A nanobody on a nucleotidyltransferase family protein from Methanosarcinales: what the target asks of its binder

Let us begin with the two chains. The target is a nucleotidyltransferase family protein from Methanosarcinales, and the sequence shown may be only one domain of it.

Target: MKNLQDIRTDLSFMKDHEVVVFGSYASKRADKRSDIDIAVITREKDRNRCMEIWKEILGKAPATYDIKIFELLPLHIKASLIQNYEVVFGNRLDISEYFYNFRKLWNDMKYRFKENQFQSTKEKIMALERYRRSPRRYRV

The binder is a nanobody, a single antibody domain, numbered here straight along its chain rather than by an antibody scheme.

Starting nanobody: EVQLQASGGGLVQAGGSLRLSCAASRSLYSLKWMGWYRQAPGKQRELVASITSDGRTSYPDSVKGRFAISRDNAENTVYLQMNSLKPEDTAVYYCNTITEEYEPFWGQGTQVTVSS

Backbone model:
């Protein structure tokens, strides 16, 4: 199984990007010849710009790597990723700060749903509407 | 869970032509982008043609003017016409898509060999 230094060597063409490994590799649950999930952090809000970056880097990595763009991931996948990842390239603190906004949003949403405890369907709908109206929404 | 089936590869003499096909298992209108990549032995895979859902095409300088990508929405198939082939075009050619859900899928490769 490849270690983090092996991943850095294989993905050196991306050394100037912020790059993390996540999924089963980061959780230490990769127990077969699974693809290694890699997320590139673009800090781009424009999905078309994210797509152009993706086109450039797709295919340059060995087939064992599943390359994704963080900003294009569904919110629930982003939430899972930011709780358990390892840095391949980039400053760990800068990446953690960037993830803080998503972590905070997800924790607020998770807390409201853990109250399970919405008293009615109306309360559940209202909570979802407030979430959807958040100015820093990164939903698909 | 998009299946891509690439075909049309083969052996051709330099200066010749080949047409590759990539059939998709779902409507091309549900795909944001389709592209052709190639990989020669010992080299990185490189993008050689792409086409968006609205029909915009793109090519690197190494193949511009010789390769043409097109789409047939009725057959859910994307084509790569390769003309004026050179020995350096020898590679395994792969088609790839990115869906409306931002998921990438790859087809199996098809071998293109250009003899001098």
């Amino acid at each position: 199984m490849k270690n983090l230094q092996d991943i850095r060597t294989d993905l050196s063409f991306m050394k100037d990007h912020e790059v993390v490994v996540f999924g089963s590799y980061a959780s230490k649950r990769a127990d077969k010849r699974s693809d290694i999930d890699i997320a590139v952090i673009t800090r781009e809000k424009d999905r078309n710009r994210c797509m152009e970056i993706w086109k450039e880097i797709l295919g340059k990595a060995p087939a064992t790597y599943d390359i994704k763009i963080f900003e294009l991931l569904p919110l629930h996948i982003k939430a899972s990723l930011i709780q358990n990842y390892e840095v391949v390239f980039g400053n760990r603190l800068d990446i953690s700060e960037y993830f803080y906004n998503f972590r905070k949003l997800w924790n607020d949403m998770k807390y409201r749903f853990k109250e399970n405890q919405f008293q009615s369907t109306k309360e559940k709908i209202m909570a979802l509407e407030r979430y959807r109206r958040s100015p820093r929404r990164y939903r698909v | 869970e998009v299946q891509l089936q690439a075909s049309g590869g083969g052996l051709v003499q330099a200066g010749g032509s080949l047409r590759l096909s990539c059939a998709a298992s779902r409507s091309l209108y549900s795909l944001k982008w389709m592209g052709w990549y190639r990989q020669a032995p010992g080299k990185q895979r490189e993008l050689v043609a792409s086409i968006t859902s609205d029909g915009r095409t793109s090519y690197p300088d190494s193949v511009k003017g010789r390769f043409a990508i097109s789409r047939d929405n009725a057959e859910n198939t994307v084509y790569l016409q390769m003309n004026s082939l050179k020995p350096e075009d020898t590679a395994v050619y792969y088609c790839n898509t990115i869906t409306e859900e931002y998921e990438p899928f790859w087809g199996q490769g098809t071998q293109v060999t250009v003899s001098s």

Where do they meet? On the target, mostly along helices that supply Arg47, Met51, Trp54, Lys55, Leu58, Gly59, Lys60 and Leu72, with a strand nearby carrying Tyr65, Asp66 and Ile67. It is a greasy surface edged with positive charge. On the binder, the third loop, CDR3, does much of the work: Ile98 packs against the target's Met51, Trp54 and Leu58, Tyr102 against Arg47, Met51, Trp54 and Leu72, and Pro104 against Trp54. Trp33, in CDR1, lies on Met51 and Lys55. Framework residues close one side: Tyr37 and Gln44 hydrogen-bond to the backbone of Lys55 and Lys60, Arg45 pairs backbone to backbone with Gly59, and Trp106 rests on Leu58.

Nothing here is measured: the structures are modelled, and each change in binding reflects how a structure prediction model judges that variant's interface. Each step edits the parent sequence, meaning the best version so far.

Does changing Trp33Asp, Thr52Gln, Tyr102Asp and Pro104Asn together leave the binder's affinity intact? Yes, predicted affinity is about the same, and the parent sequence stays as it was. Trp33 gives up Met51, but Asp33 forms a salt bridge with the target's Lys55. Tyr102 loses most of its packing, while Asp102 pairs with Arg47 and still touches Trp54. Residue 104 moves from Trp54 to Leu58, and Gln52 finds no lasting partner. Ser50 also gains a hydrogen bond to Lys55. The new charge pairs may offset the lost packing, but four edits made together cannot be told apart.

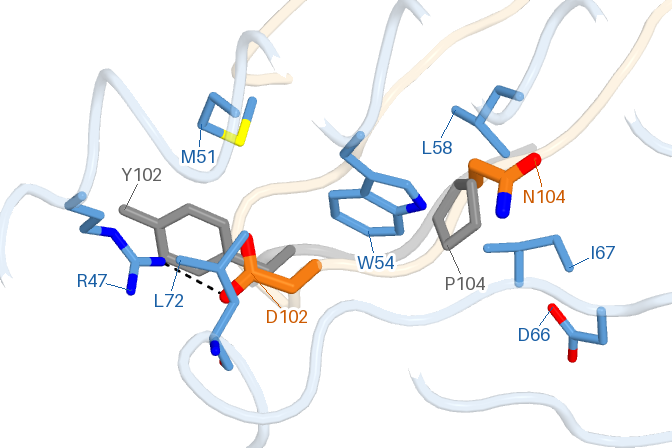
Close-up of Tyr102Asp and Pro104Asn, old side chains gray and new ones orange, with the target's Arg47, Met51, Trp54, Leu58, Asp66, Ile67 and Leu72 in blue. Throughout, dashed lines are the polar contacts of just the one model drawn; the discussion ignores those that don't recur across predictions.

Estimate whether Ile98Phe improves, impairs or maintains binding. It likely impairs it, and the predicted loss is large, so Ile98 stays. In the parent sequence this CDR3 residue packs on the target's Met51, Trp54 and Leu58. Phe98 cannot be placed with confidence. Phenylalanine is just as greasy, so polarity is not the problem; its bulkier ring may simply not suit the loop as it stands here.

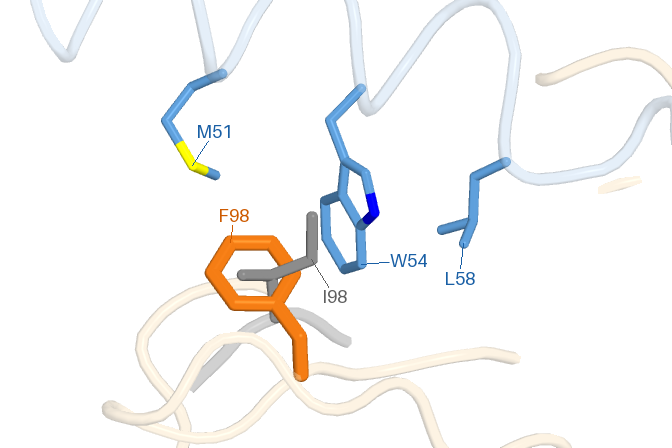
Close-up of Ile98Phe beside the target's Met51, Trp54 and Leu58.

True or false: Ile98Leu makes the nanobody a weaker binder of the target? True, it is predicted to become much weaker, and the parent sequence is kept. Leucine has the same number of atoms as isoleucine and the same greasy character, yet its position against Met51, Trp54 and Leu58 is no longer modelled reliably. What differs is where the side chain branches, so shape is the likely reason, though the contacts cannot confirm it.

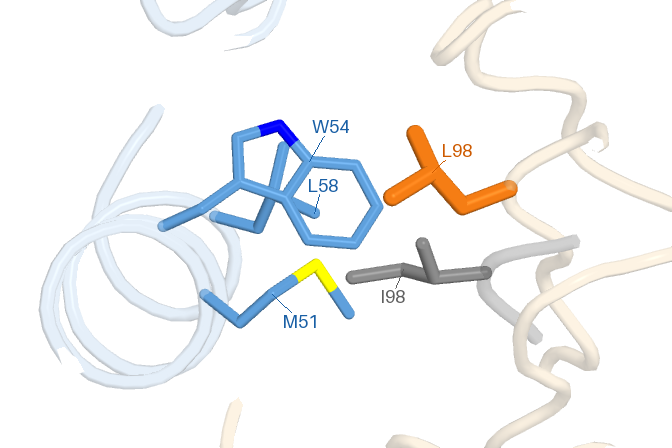
Close-up of Ile98Leu beside the target's Met51, Trp54 and Leu58.

Is Tyr102Arg a gain-of-affinity substitution? No, it is predicted to reduce affinity, and Tyr102 remains. The tyrosine, also in CDR3, spreads over the target's Arg47, Met51, Trp54 and Leu72. The model gives no dependable placement for Arg102. The edit removes an aromatic ring from a largely greasy patch, which probably costs packing.

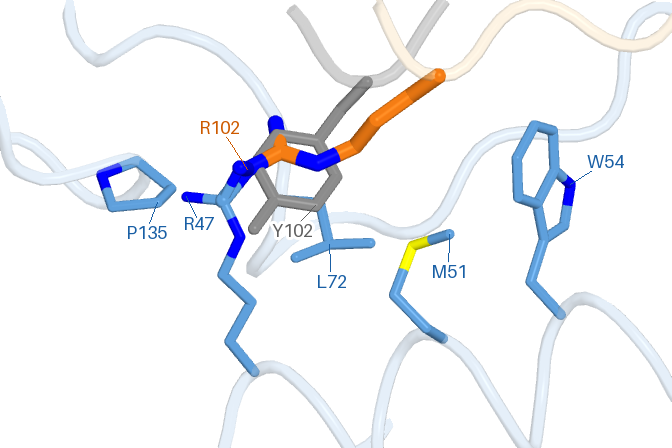
Close-up of Tyr102Arg with the target's Arg47, Met51, Trp54, Leu72 and Pro135.

Does Trp33Thr leave the binding affinity intact? No, predicted affinity actually increases, and Thr33 enters the parent sequence. That may surprise you, because Trp33 packs on the target's Met51 and Lys55, while the small threonine only grazes Met51. Elsewhere, though, Ser50 in CDR2 gains a hydrogen bond to Lys55. Perhaps the smaller side chain leaves room for that polar contact, and the tryptophan's packing was worth less than it looked.

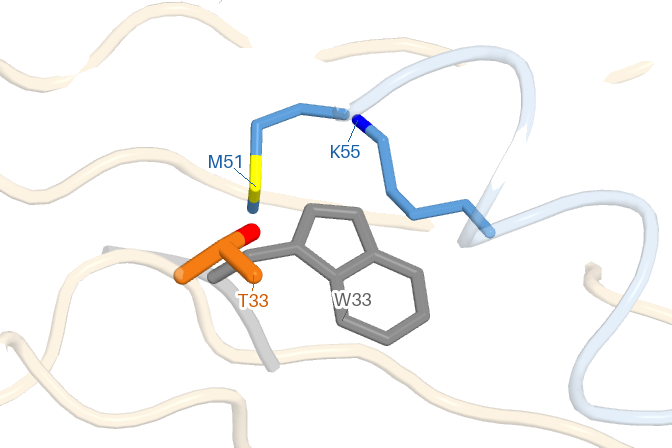
Close-up of Trp33Thr with the target's Met51 and Lys55.

With Thr33 in place, estimate whether Ile98Val improves, impairs or maintains binding. It likely impairs it, again by a large predicted margin, so Ile98 is retained. Valine is greasy and branched like isoleucine, but one carbon shorter. The packing on the target's Met51, Trp54 and Leu58 can no longer be assigned with confidence. The shorter side chain may fill the space less well.

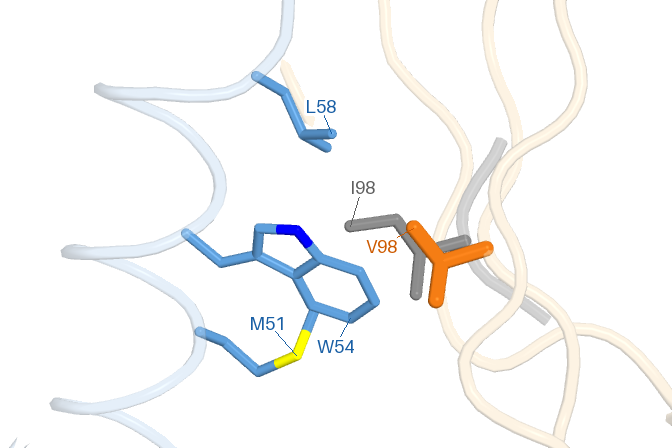
Close-up of Ile98Val with the target's Met51, Trp54 and Leu58.

True or false: Glu100Gln makes the nanobody a weaker binder? False; its predicted binding hardly shifts, and the parent sequence keeps Glu100. This CDR3 glutamate only brushes the target's Arg139, and Gln100 holds no stable contact at all. Removing the negative charge appears to cost little because the charge was barely engaged.

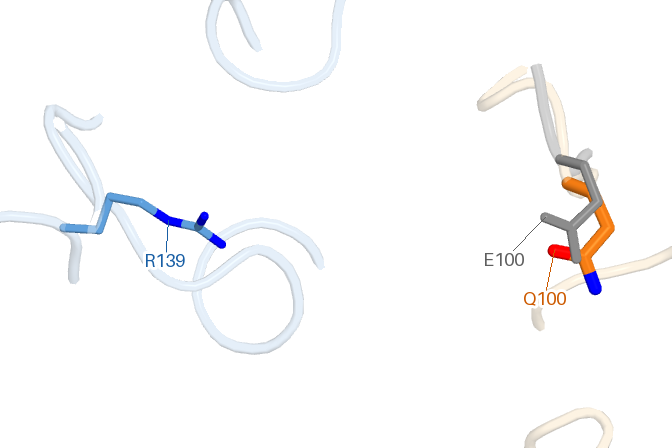
Close-up of Glu100Gln with the target's Arg139.

Is Tyr102Glu a gain-of-affinity substitution? No, it is predicted to reduce affinity sharply, and the parent sequence stands. Tyr102 now packs on the target's Met51, Trp54 and Leu72. Glu102 has no trustworthy modelled position. A negative charge near Arg47 might sound attractive, but the edit gives up the aromatic ring, and that loss probably matters more.

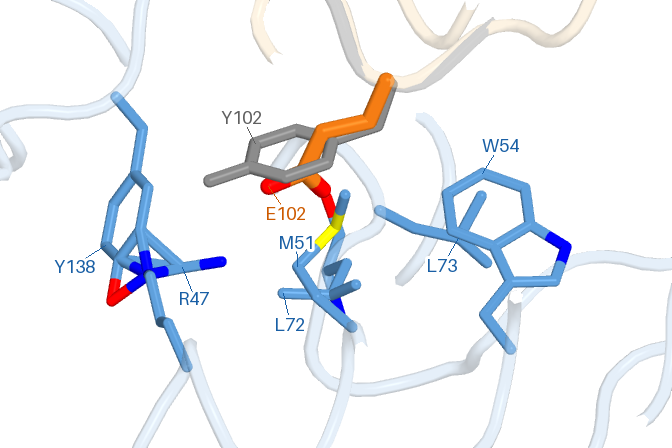
Close-up of Tyr102Glu, the variant laid onto the parent's pose, with the target's Arg47, Met51, Trp54, Leu72, Leu73 and Tyr138.

Does Glu100Ser leave the binding affinity intact? Yes, predicted affinity is essentially unchanged, and Glu100 stays. Serine is smaller than glutamine and, like it, uncharged. The faint touch on the target's Arg139 disappears and no steady contact replaces it. The likely reading is that this side chain contributes little to the interface.

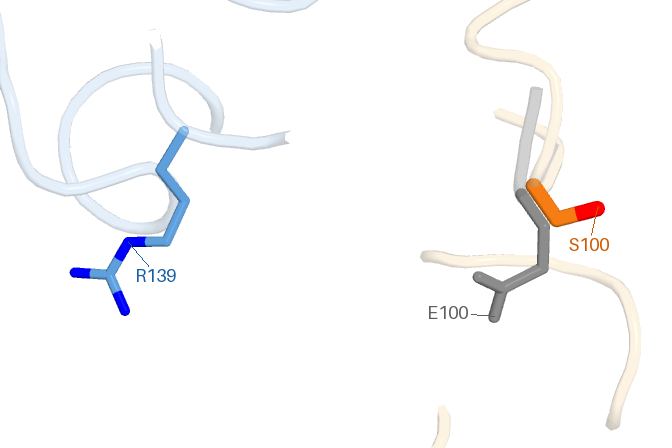
Close-up of Glu100Ser with the target's Arg139.

Estimate whether Tyr102Ser improves, impairs or maintains binding. It likely impairs it, with a large predicted loss, so the edit is not carried forward. Serine brings no charge, only a much smaller side chain. The tyrosine's packing on the target's Met51, Trp54 and Leu72 has no confidently modelled replacement. The missing ring is again the probable cause.

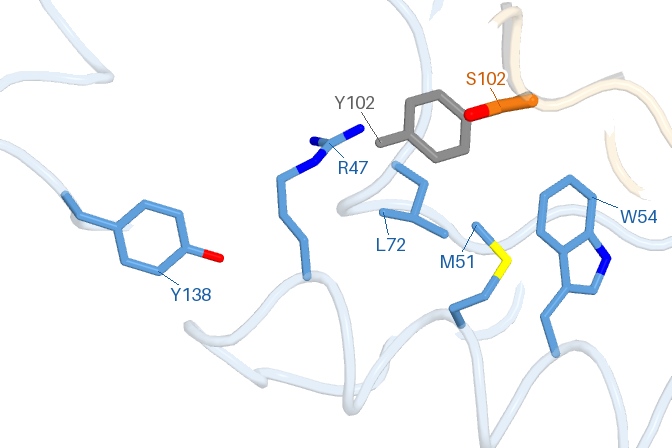
Close-up of Tyr102Ser with the target's Arg47, Met51, Trp54, Leu72 and Tyr138.

True or false: Glu103Trp makes the nanobody a weaker binder? True, it is predicted to become far weaker, and Glu103 remains. This CDR3 glutamate forms a salt bridge with the target's Lys68. Trp103 packs on Lys68, Leu73 and Ile77 instead, so it touches more of the target and still does worse. Losing the opposite charge beside Lys68 is a likely part of the reason.

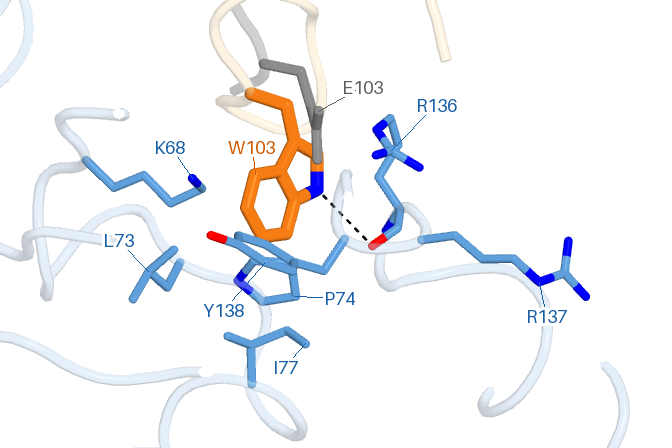
Close-up of Glu103Trp with the target's Lys68, Leu73, Pro74, Ile77, Arg136, Arg137 and Tyr138.

Is the combination Ser50Gly, Ile98Leu, Glu100Ile and Tyr102Arg a gain-of-affinity change? No, it is predicted to reduce affinity greatly, and none of the four enters the parent sequence. Ser50 had hydrogen-bonded to the target's Lys55, Ile98 and Tyr102 had packed on the greasy helices, and Glu100 had barely reached Arg139. None of the replacements settles in a reliable position. Ile98Leu and Tyr102Arg each hurt when tried alone in the earlier Trp33 version, so they may contribute here, but this step cannot divide the blame.

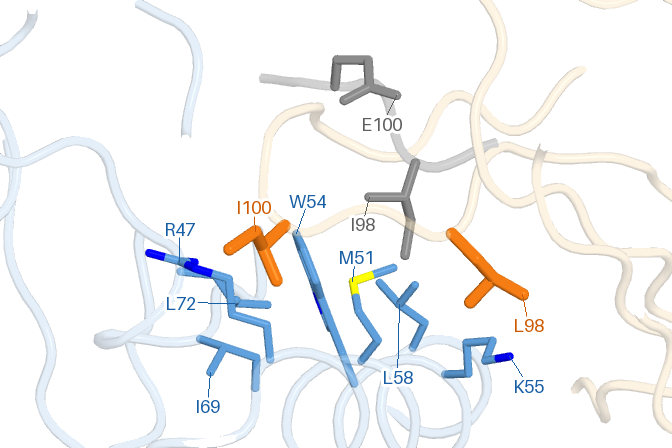
Close-up of Glu100Ile and Ile98Leu, the variant laid onto the parent's pose, with the target's Arg47, Met51, Trp54, Lys55, Leu58, Ile69 and Leu72.

Does Pro104Tyr leave the binding affinity intact? No, predicted affinity increases, and Tyr104 joins the parent sequence. Near the end of CDR3, Pro104 packs on the target's Trp54, Leu58 and Lys68. Tyr104 keeps Trp54 and Leu58, adds Ile67, and makes hydrogen bonds to Asp66 and to the backbone of Ile67. A side chain that is both aromatic and polar probably suits this place, where greasy helix meets strand.

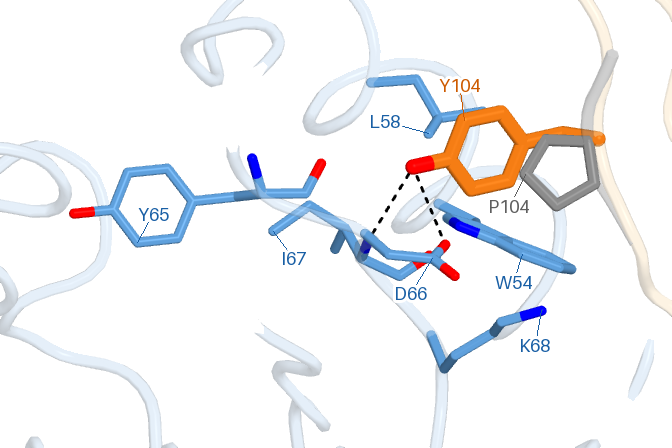
Close-up of Pro104Tyr with the target's Trp54, Leu58, Tyr65, Asp66, Ile67 and Lys68.

Now estimate whether Tyr104Trp improves, impairs or maintains binding. It likely impairs it, and the predicted drop is large, so Tyr104 stays. Trp104 still packs on the target's Trp54 and Leu58 and still hydrogen-bonds to the backbone of Ile67. What goes missing is the hydrogen bond to Asp66, which becomes mere packing. That loss, together with the larger ring system, may explain the drop.

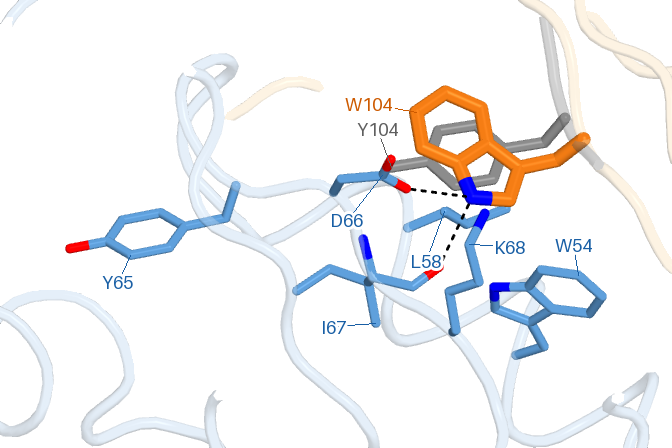
Close-up of Tyr104Trp with the target's Trp54, Leu58, Tyr65, Asp66, Ile67 and Lys68.

True or false: Ile98Pro makes the nanobody a weaker binder? True, it is predicted to become much weaker, and the parent sequence keeps Ile98. The isoleucine's contacts with the target's Met51, Trp54 and Leu58 give way to an uncertain placement. Proline is smaller and stiffens the backbone, so it may disturb the loop as well as fill the site poorly.

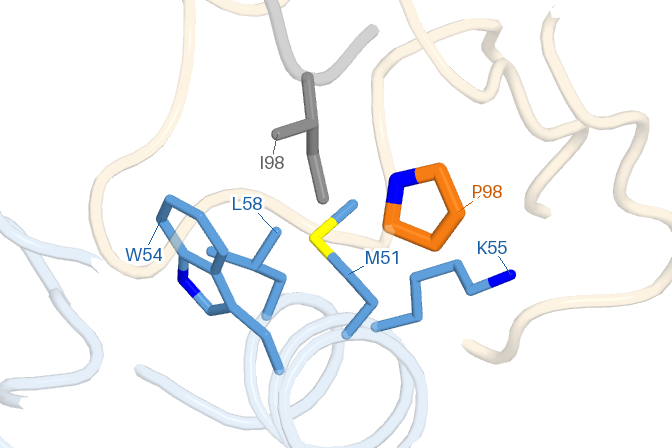
Close-up of Ile98Pro, the variant laid onto the parent's pose, with the target's Met51, Trp54, Lys55 and Leu58.

Is the set Tyr29Ser, Lys32Leu, Ile98Phe and Glu100Arg a gain of affinity? Yes, predicted affinity improves, and all four enter the parent sequence. Phe98 now packs confidently on the target's Met51, Trp54 and Leu58, and adds Lys55. Leu32, in CDR1, packs on Met51 as Lys32 did, but without the positive charge. Residues 29 and 100 have no steady contact before or after. Phe98 did badly alone in the starting version, so its surroundings probably matter, but which of the changes made since then helps it is not isolated.

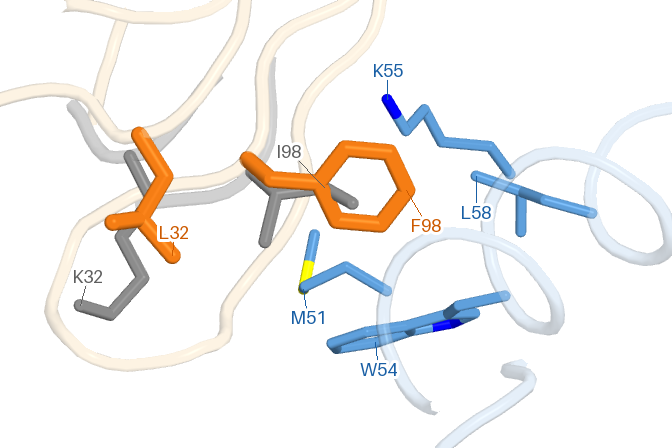
Close-up of Ile98Phe and Lys32Leu with the target's Met51, Trp54, Lys55 and Leu58.

Does Ser50Asp leave the binding affinity intact? Yes, predicted affinity is about the same, and Ser50 stays. Ser50 barely meets the target's Lys55 in this parent sequence, whereas Asp50 packs on it and forms a salt bridge, and Thr33 packs on it too. Why no gain? The contacts do not say; the cost of drawing charged groups out of water may cancel the benefit.

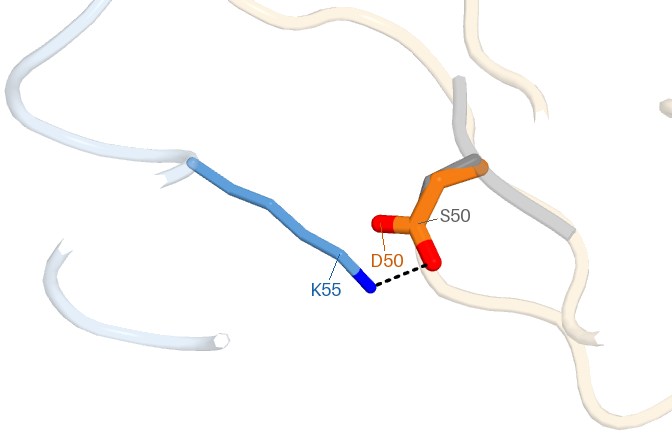
Close-up of Ser50Asp with the target's Lys55.

The parent sequence that stands at the end is therefore the overall best, and it is predicted to bind far better than the starting nanobody. It carries Tyr29Ser, Lys32Leu, Trp33Thr, Ile98Phe, Glu100Arg and Pro104Tyr.

Final nanobody: EVQLQASGGGLVQAGGSLRLSCAASRSLSSLLTMGWYRQAPGKQRELVASITSDGRTSYPDSVKGRFAISRDNAENTVYLQMNSLKPEDTAVYYCNTFTREYEYFWGQGTQVTVSS

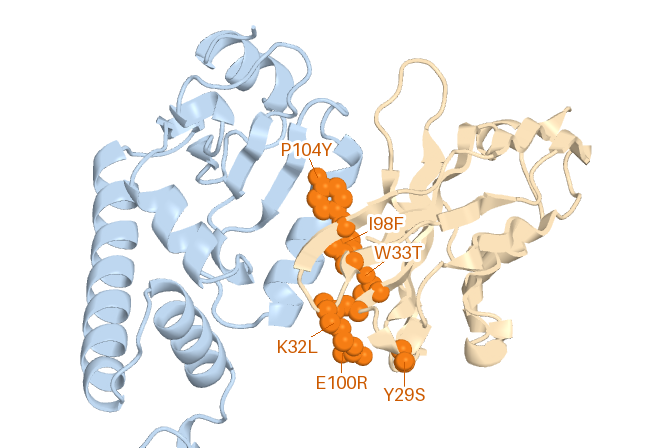
The whole final complex, target pale blue and binder pale orange, with the side chains that differ from the start shown as orange spheres.

So what does this target want from a binder? The predictions favor a CDR3 that lays greasy and aromatic side chains over Met51, Trp54, Leu58 and Leu72. At binder position 102, keep tyrosine: arginine, glutamate and serine all lose when tried alone, and aspartate merely holds level in a group that also changes three other residues. At 104, tyrosine is favored, because it combines ring packing with hydrogen bonds to Asp66 and the backbone of Ile67; tryptophan, though aromatic, does not replace it.

Position 98 needs a greasy side chain, but greasiness is not enough. Leucine, valine and proline fail in place of isoleucine, and phenylalanine succeeds only in company with other changes. Judge this position together with its neighbors.

Respect charge where it is engaged. Glu103 opposite Lys68 is better kept than traded for tryptophan. Yet new salt bridges to Lys55 bring no clear gain, whether from Asp50 alone or from Asp33 within a group. Position 33 does better with small threonine than with tryptophan, while position 100 tolerates glutamine and serine, and accepts arginine within the winning set. Leucine at 32 is compatible with Met51, though its own share is unknown.

Finally, keep the framework contacts: Tyr37 on Lys55 and Gly59, Gln44 on Lys60, Arg45 on Gly59 and Trp106 on Leu58. They persist from the first model to the last, but no step edits them, so their importance is inferred from contact alone. Above all, avoid counting contacts as if each were worth the same: here, a modelled contact gained does not always mean predicted affinity gained.